# Designing a minibinder against acylphosphatase

The target is an acylphosphatase from Thermanaerovibrio, a small enzyme of a family that hydrolyses acyl phosphates.

Target sequence: MTLSCGDEKVALRVLVRGRVQGVGFRHFVHMKAAELGLSGFVRNVGEDQVEALLVGPRSAVEAAVEATSRGPRWSRVDQLSTQPVPLEACEDGPFRVLTSI

Starting binder, 75 residues: MSEAEARRIFERAIERYLRRQGVRRRPIEEVSHDDKLTVLLEIAARPENRRLARRLGRRYGSPGNRHFLEEVLRQ

Here is the predicted structure of the unmutated complex.
């Protein structure tokens, strides 16, 4: 049985805290999002956080959150939270890695 | 290729990246390790540049970013 009929499009904002900078975290998230066909972005926040917006089918977004909770090999995710975002506030397009300054 | 030549190639790639992001040019020492990783991955997008990207990653990358780059290029 497939679940494609109930796989509605959603948008989640994900905030991750831990050893998540200097370890390829943004690109890890980008690779997973691209693999899953998601839109959105990822960026560094402060010194120890990463923020992502994940937009796409619910099952794909959930898979991306699961991968993000594990992160790349050298990372340590201490906290992860999600917050729904209205789809009307989201733009279509390829998933983006935003600069850190 | 010499170390100086490799550094110049990396510096030019970083400058293009920063310009594309709307950020002022800055010395390589002032560019974050995470932004350097983005540039290294762009360099490595062409297979013929993967050896150069690995070399630059060893010289300029954080330990975690170097490991990440090596994992990506192994695939």
């Amino acid at each position: 049985m497939t679940l494609s009929c109930g796989d509605e499009k959603v948008a989640l904002r994900v905030l991750v805290r831990g050893r998540v900078q200097g370890v390829g975290f943004r690109h890890f998230v980008h690779m997973k999002a691209a693999e899953l066909g998601l839109s959105g972005f990822v960026r560094n926040v402060g010194e120890d956080q990463v923020e992502a917006l994940l937009v796409g089918p619910r099952s794909a977004v959930e898979a991306a959150v699961e991968a993000t909770s594990r992160g790349p090999r050298w990372s340590r995710v201490d906290q992860l939270s999600t917050q729904p975002v209205p789809l009307e506030a989201c733009e279509d397009g390829p998933f983006r890695v935003l600069t850190s300054i | 290729m010499s170390e100086a030549e490799a550094r110049r190639i990396f510096e030019r790639a970083i400058e293009r990246y920063l310009r594309r992001q709307g950020v002022r040019r800055r010395p390589i020492e002032e560019v974050s390790h995470d932004d350097k990783l983005t540039v290294l991955l762009e360099i490595a997008a062409r297979p013929e540049n993967r050896r150069l990207a690995r070399r630059l990653g060893r010289r300029y990358g954080s330990p975690g970013n170097r490991h990440f780059l090596e994992e990506v290029l192994r695939q």

The target's site comprises a loop from Gln21 to Gly24, helix residues Arg26, His27 and His30, strand residue Asn44, and loop stretches Arg73 to Trp74 and Arg96 to Thr99.

All structures and effects here come from comparing computed models, and none is measured. Each variant mutates the incumbent, the best binder so far, beginning with the starting design.

## Variant 1

True or false: phenylalanine 68 to valine and glutamate 71 to aspartate, both in helix 4, would boost predicted affinity.

Result: True, predicted affinity rises greatly, and this becomes the incumbent. Phe68 lay against the target's Gly24, His27, Phe28 and Pro72, whereas the smaller Val68 meets its Val23 and Trp74. Asp71 keeps the salt bridge to target Arg73 and also rests against it.

Elsewhere, binder Tyr17 gains a hydrogen bond and Asp34 a salt bridge to target Arg26, while binder Leu37 shifts from target His27 to Val23. Hydrogen bonds from binder Thr38 and Ser62 to target His27 and Gly22, respectively, disappear. The shorter side chains may let the binder settle differently, but neither mutation can be credited alone.

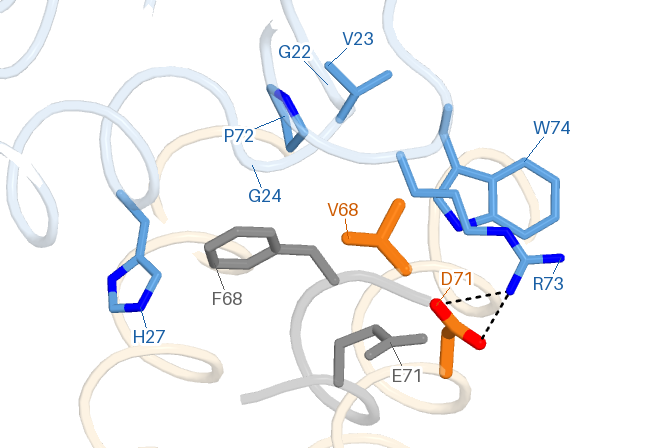
Phenylalanine 68 to valine and glutamate 71 to aspartate near target Val23, Arg73 and Trp74, with old side chains gray, new ones orange and target residues blue. Here and below, any dashes link polar atoms that lie close in one sampled model; the text follows the consensus of the predictions, so the two can differ.

## Variant 2

True or false: with aspartate 35 to arginine and leucine 41 to alanine, both in helix 2, predicted binding is weaker than the incumbent's.

Result: True, it is predicted to be far weaker, with no reliable pose. Asp35 formed a salt bridge with target Arg26 and a hydrogen bond with Thr99, while Leu41 leaned on target His27. Arginine plausibly repels Arg26, and alanine offers less packing surface.

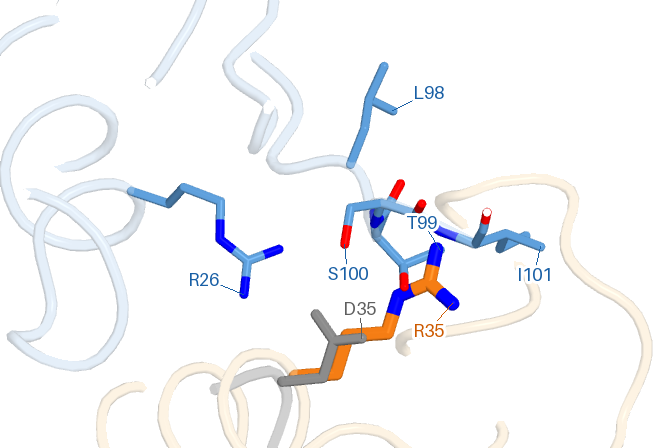
Aspartate 35 to arginine, overlaid on the earlier pose, near target Arg26 and Thr99.

## Variant 3

Do aspartate 34 to arginine and glutamate 42 to arginine, both in helix 2, raise, lower or preserve predicted binding?

Result: They lower it sharply in the prediction, leaving the binder's placement uncertain. Asp34 made hydrogen bonds to target Asn44 and the Gly22 backbone, plus a salt bridge to Arg26. Glu42 only grazed target His27. Reversing both charges probably suits this positive patch poorly.

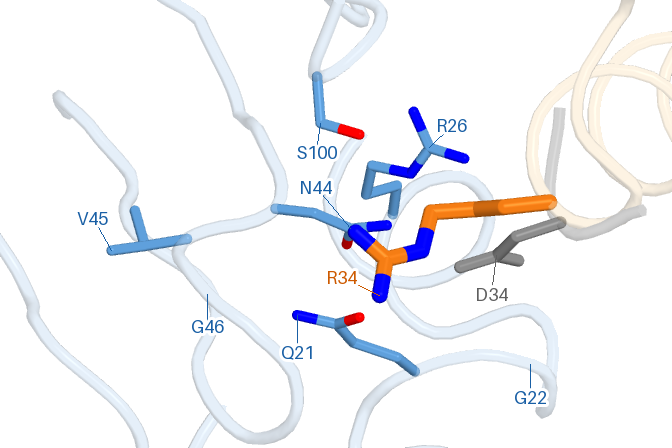
Aspartate 34 to arginine, overlaid on the earlier pose, near target Gly22, Arg26 and Asn44.

## Variant 4

Were the binder to carry glutamine 21 to methionine in helix 1 and histidine 67 to methionine in helix 4, how would it fare?

Result: Likely far worse than the incumbent, as no dependable complex emerges. Gln21 hydrogen-bonded to the target backbone at Val97 and Thr99, and His67 rested on target Trp74. Methionine supplies neither an amide nor a flat ring, and either absence may matter.

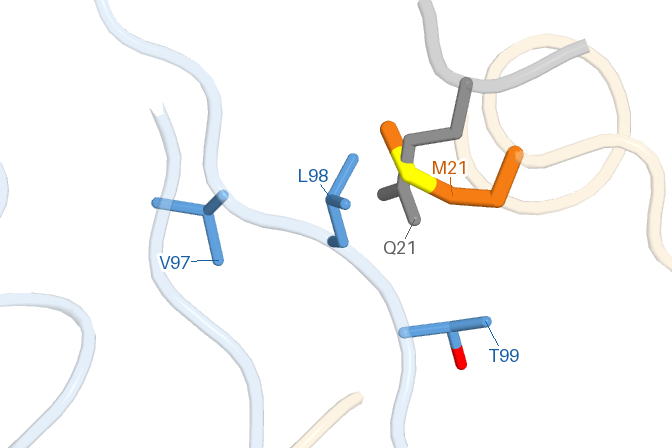
Glutamine 21 to methionine beside target Val97, Leu98 and Thr99.

## Variant 5

True or false: threonine 38 to serine in helix 2 and aspartate 71 to tryptophan would boost predicted affinity.

Result: False; predicted affinity drops steeply. Thr38 hydrogen-bonded to target Arg26, which Ser38 only brushes. Trp71 lies against target Arg73 and Trp74 but cannot form a salt bridge. Binder Leu37 also leaves target Val23. The added ring contact, and a new backbone hydrogen bond from binder Arg20 to target Arg96, apparently fail to compensate.

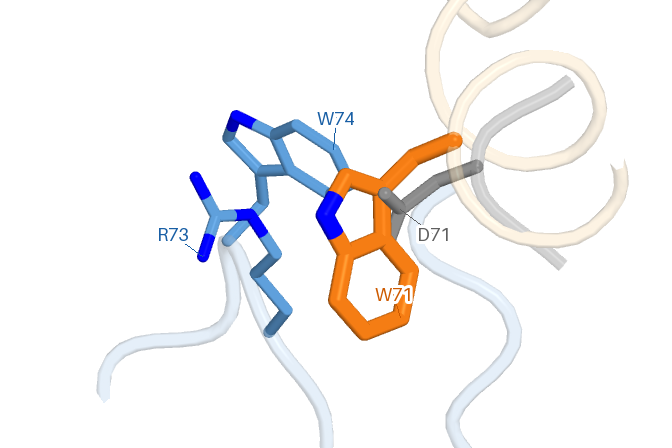
Aspartate 71 to tryptophan beside target Arg73 and Trp74.

## Variant 6

True or false: with leucine 37 to phenylalanine and glutamate 42 to tyrosine, both in helix 2, predicted binding is weaker than the incumbent's.

Result: True, the prediction is much weaker and yields no trustworthy pose. Leu37 sat against target Val23, while Glu42 hardly reached target His27. An aromatic ring may fit badly in the leucine's place, though the tyrosine could also contribute.

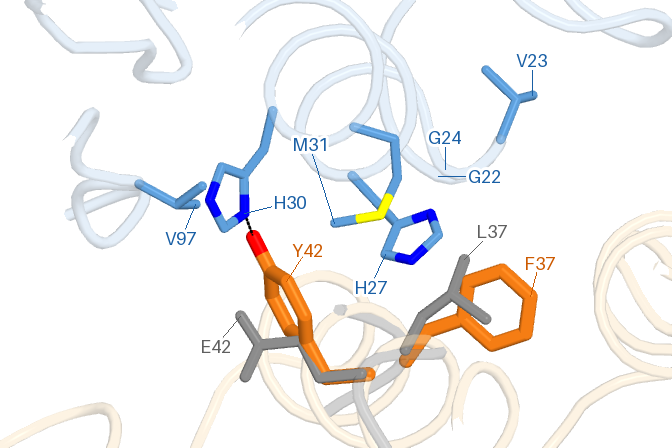
Leucine 37 to phenylalanine and glutamate 42 to tyrosine near target Val23, His27 and His30.

## Variant 7

Do glutamine 21 to phenylalanine and leucine 41 to phenylalanine raise, lower or preserve predicted binding?

Result: They lower predicted binding greatly, and the pose is unresolved. Gln21 fitted against target Val97 to Thr99, and Leu41 against target His27. Phenylalanine is bulkier than either and lacks glutamine's polar tip, so crowding or lost polarity could be responsible.

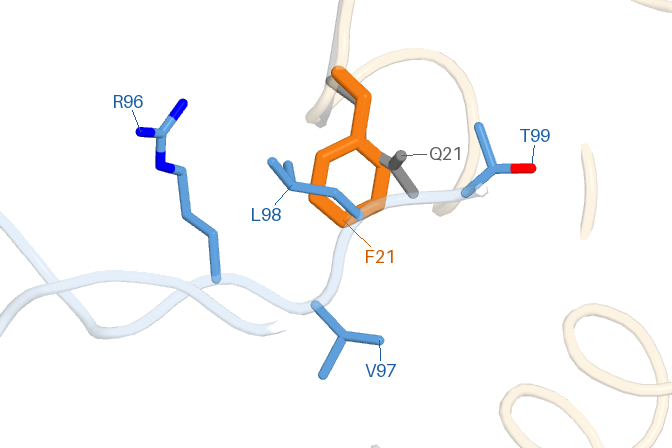
Glutamine 21 to phenylalanine, overlaid on the earlier pose, near target Arg96 to Thr99.

## Variant 8

Were the binder to carry tyrosine 17 to leucine in helix 1 and valine 23 to glutamate in the following loop, how would it fare?

Result: Likely worse than the incumbent. Tyr17 hydrogen-bonded to target Arg26 and covered Val97; Leu17 has no hydroxyl and scarcely reaches Val97. Glu23 hydrogen-bonds to target Thr99, which the binder's valine only skimmed. However, binder Gln21 and Asp35 lose their hydrogen bonds to that target stretch, so the new bond may simply displace others.

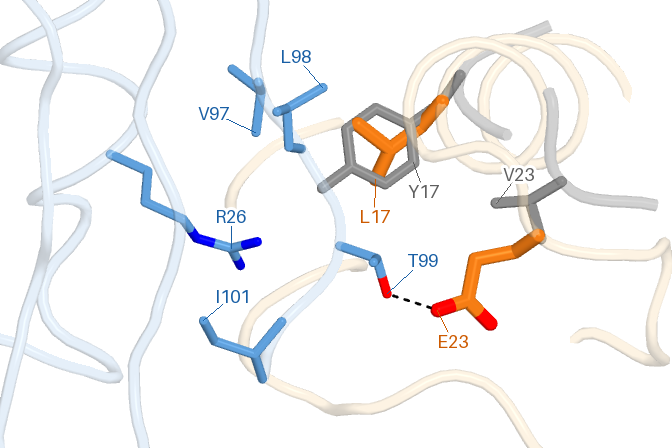
Tyrosine 17 to leucine and valine 23 to glutamate near target Arg26, Val97 and Thr99.

## Variant 9

True or false: glutamine 21 to tyrosine and leucine 37 to tyrosine would boost predicted affinity.

Result: False; predicted affinity falls a long way, with no credible docking arrangement. Gln21 lay along target Val97 to Thr99, and Leu37 on target Val23. Tyrosine can form hydrogen bonds, but its rigid ring may be the wrong shape for either spot.

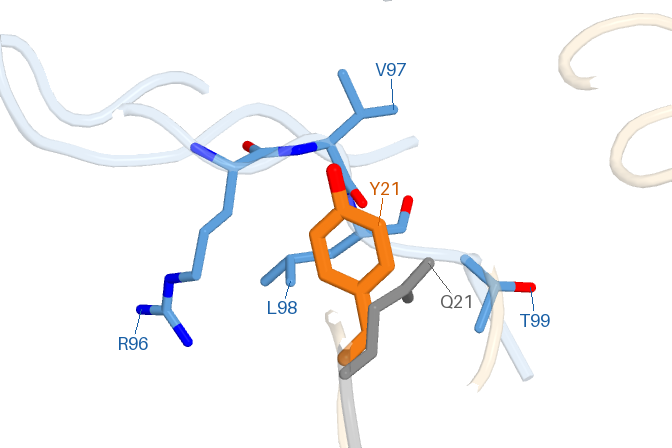
Glutamine 21 to tyrosine, overlaid on the earlier pose, near target Arg96 to Thr99.

## Variant 10

True or false: with valine 23 to glycine and threonine 38 to aspartate, predicted binding is weaker than the incumbent's.

Result: False; it is predicted to be far tighter, and this becomes the incumbent. Asp38 presses against target Arg26 and replaces threonine's hydrogen bond with a salt bridge, joining binder Asp34 and Asp35 around that arginine. Gly23, like the valine before it, only skims target Thr99.

Binder Gln21 and Asp35 lose their hydrogen bonds to Thr99, which suggests those bonds are dispensable. The added charge pairing is the likeliest reason for the gain, although glycine's flexibility could also help the loop.

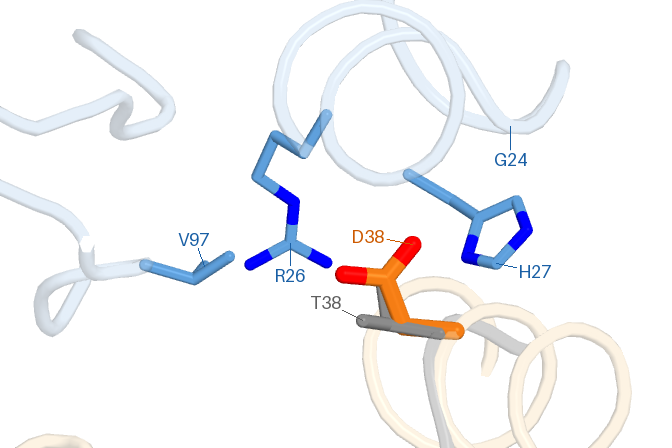
Threonine 38 to aspartate beside target Arg26 and His27.

## Variant 11

Do leucine 37 to methionine and glutamate 42 to lysine raise, lower or preserve predicted binding?

Result: They lower it heavily in the model. Met37 keeps no stable target contact where leucine met target Val23. Lys42, like the glutamate, only grazes target His27, and binder Asn65 gains a hydrogen bond to the target's Gly22 backbone. Lost packing may explain the drop, as may added positive charge.

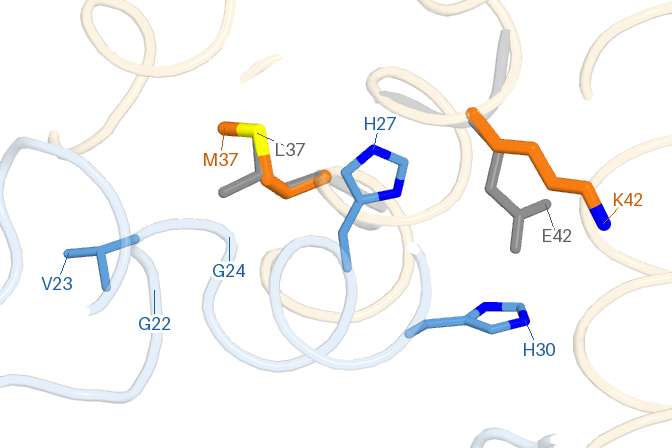
Leucine 37 to methionine and glutamate 42 to lysine near target Val23, His27 and His30.

## Variant 12

Were the binder to carry aspartate 34 to tyrosine and histidine 67 to glutamate, how would it fare?

Result: Likely far worse than the incumbent, with no settled pose. Asp34 linked target Gly22, Arg26 and Asn44, and His67 lay on target Trp74. A large neutral ring seems a poor substitute for the compact carboxylate, and glutamate offers the tryptophan no ring to rest against.

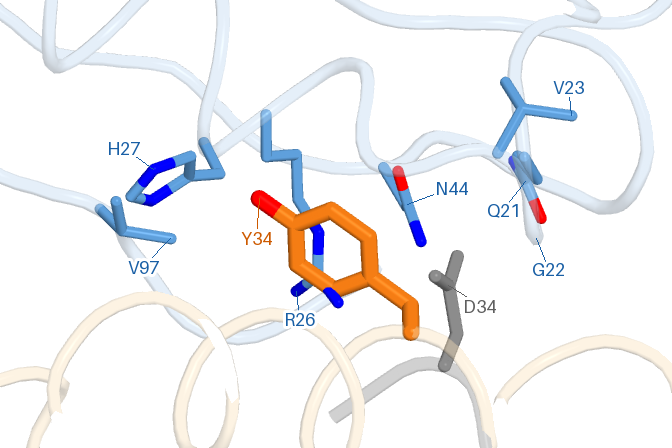
Aspartate 34 to tyrosine, overlaid on the earlier pose, near target Gly22, Arg26 and Asn44.

## Variant 13

True or false: leucine 37 to isoleucine and valine 68 to isoleucine would boost predicted affinity.

Result: False; predicted affinity is much lower. Ile68 retains valine's contacts with target Val23 and Trp74, but Ile37 loses leucine's hold on Val23. Binder Tyr17 also loses its hydrogen bond to target Arg26. Isoleucine branches closer to the backbone than leucine, so shape may matter even at equal size.

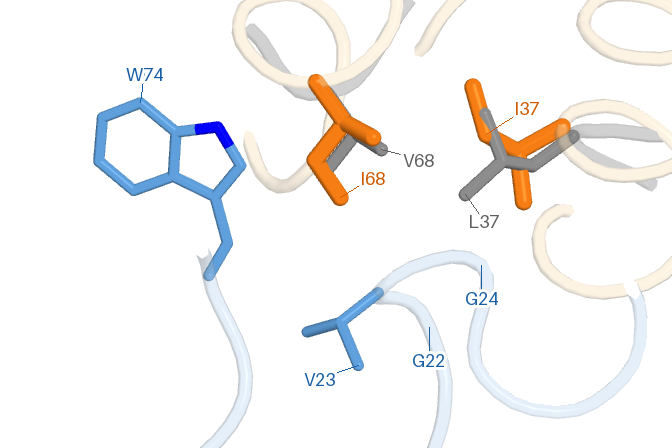
Leucine 37 to isoleucine and valine 68 to isoleucine near target Val23 and Trp74.

## Variant 14

True or false: with leucine 37 to isoleucine and asparagine 65 to serine, in the loop before helix 4, predicted binding is weaker than the incumbent's.

Result: True, it is predicted to be far weaker. Ile37 again misses target Val23, and binder Tyr17 again loses its bond to target Arg26. Ser65, like asparagine, scarcely meets target Gly22, while binder Asp71 gains a hydrogen bond to target Trp74. The repeated losses implicate Ile37, although it is never tested alone.

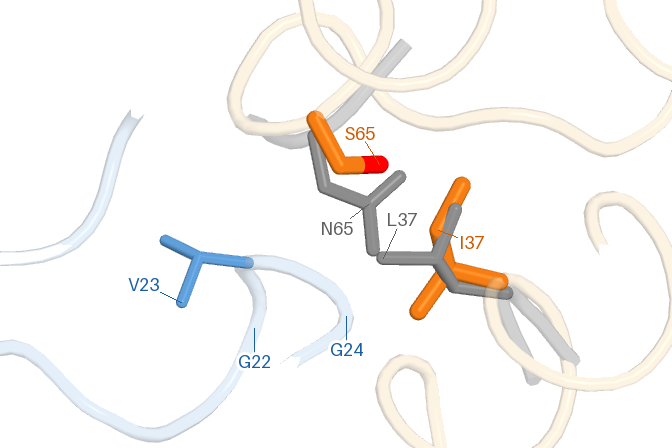
Leucine 37 to isoleucine and asparagine 65 to serine near target Gly22 to Gly24.

## Variant 15

Do aspartate 34 to asparagine and leucine 37 to arginine raise, lower or preserve predicted binding?

Result: They lower predicted binding drastically, and the binder cannot be placed reliably. Asparagine keeps aspartate's shape but lacks the charge that paired with target Arg26. Arginine puts a positive charge where leucine met the target's nonpolar Val23. Either change could be enough.

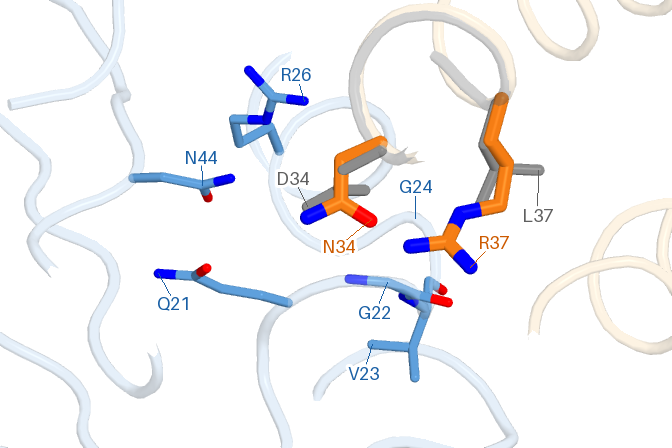
Aspartate 34 to asparagine and leucine 37 to arginine, overlaid on the earlier pose, near target Val23, Arg26 and Asn44.

## Variant 16

Were the binder to carry glutamine 21 to histidine and aspartate 34 to tyrosine, how would it fare?

Result: Likely far worse than the incumbent, again without a convincing pose. Gln21 nestled against target Val97 to Thr99, and Asp34 bonded to target Gly22, Arg26 and Asn44. Tyr34 also appears in variant 12, making it a suspect and leaving histidine's effect unclear.

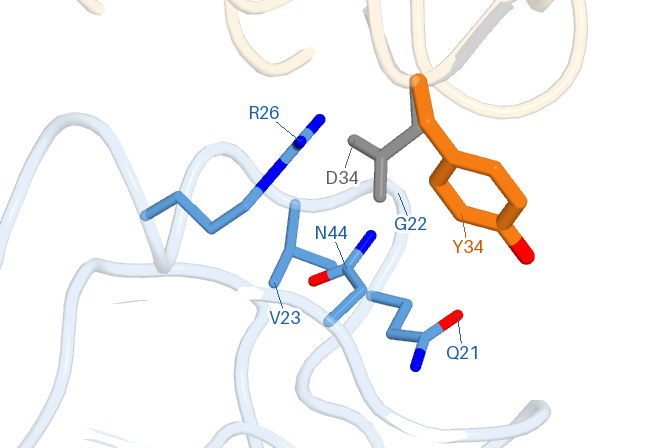
Aspartate 34 to tyrosine, overlaid on the earlier pose, near target Gly22, Arg26 and Asn44.

## Variant 17

True or false: asparagine 65 to histidine and histidine 67 to tyrosine would boost predicted affinity.

Result: False; predicted affinity declines sharply. His65 sits against target Gly22, which asparagine only brushed, and Tyr67 keeps the contact with target Trp74. Binder Val68, however, loses touch with Trp74. The larger side chains may unseat it, but the contacts do not fully explain so large a drop.

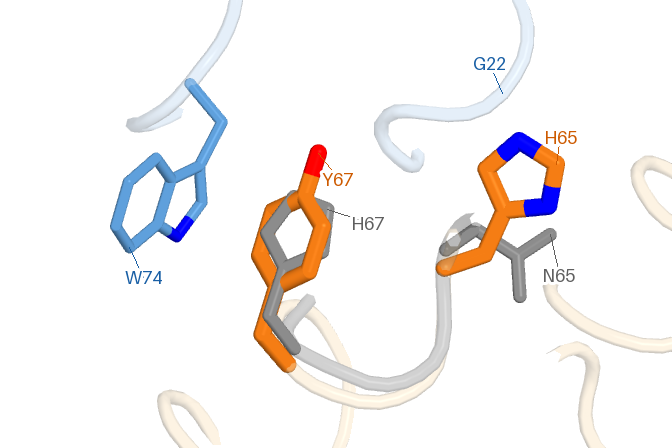
Asparagine 65 to histidine and histidine 67 to tyrosine near target Gly22 and Trp74.

## The final design

The best design overall is variant 10, carrying valine 23 to glycine, threonine 38 to aspartate, phenylalanine 68 to valine and glutamate 71 to aspartate. It is predicted to bind far better than the starting design, with a confidently modelled interface.

Final sequence: MSEAEARRIFERAIERYLRRQGGRRRPIEEVSHDDKLDVLLEIAARPENRRLARRLGRRYGSPGNRHVLEDVLRQ

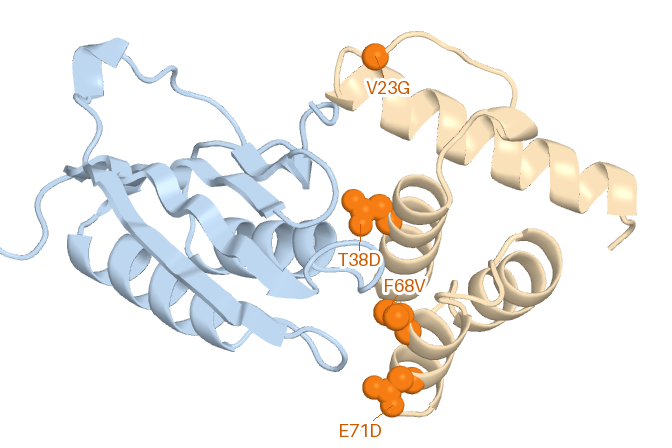
The whole final complex, with the target pale blue, the binder pale orange and side chains that differ from the start as orange spheres.

## What this target wants from a binder

Every variant pairs mutations, so preferences at single positions remain inferences.

The predictions favor negative charge around the target's Arg26, supplied by binder Asp34, Asp35 and Asp38 and supported by the hydroxyl of Tyr17. Asp34 also reaches target Gly22 and Asn44, and every variant replacing it loses a reliable pose. Binder Asp71 provides another acidic partner, for target Arg73.

For packing, they favor moderately sized binder side chains: Leu37 on target Val23, Val68 on Val23 and Trp74, His67 on Trp74, Leu41 on His27, and Gln21 along Val97 to Thr99. Glycine suffices at binder position 23.

They argue against removing or reversing the binder's acidic charges, against bulky rings at binder positions 21, 34, 37 and 71, and against replacing Leu37, even with isoleucine or methionine. An added contact is no guarantee of better predicted binding, especially when neighboring contacts are lost.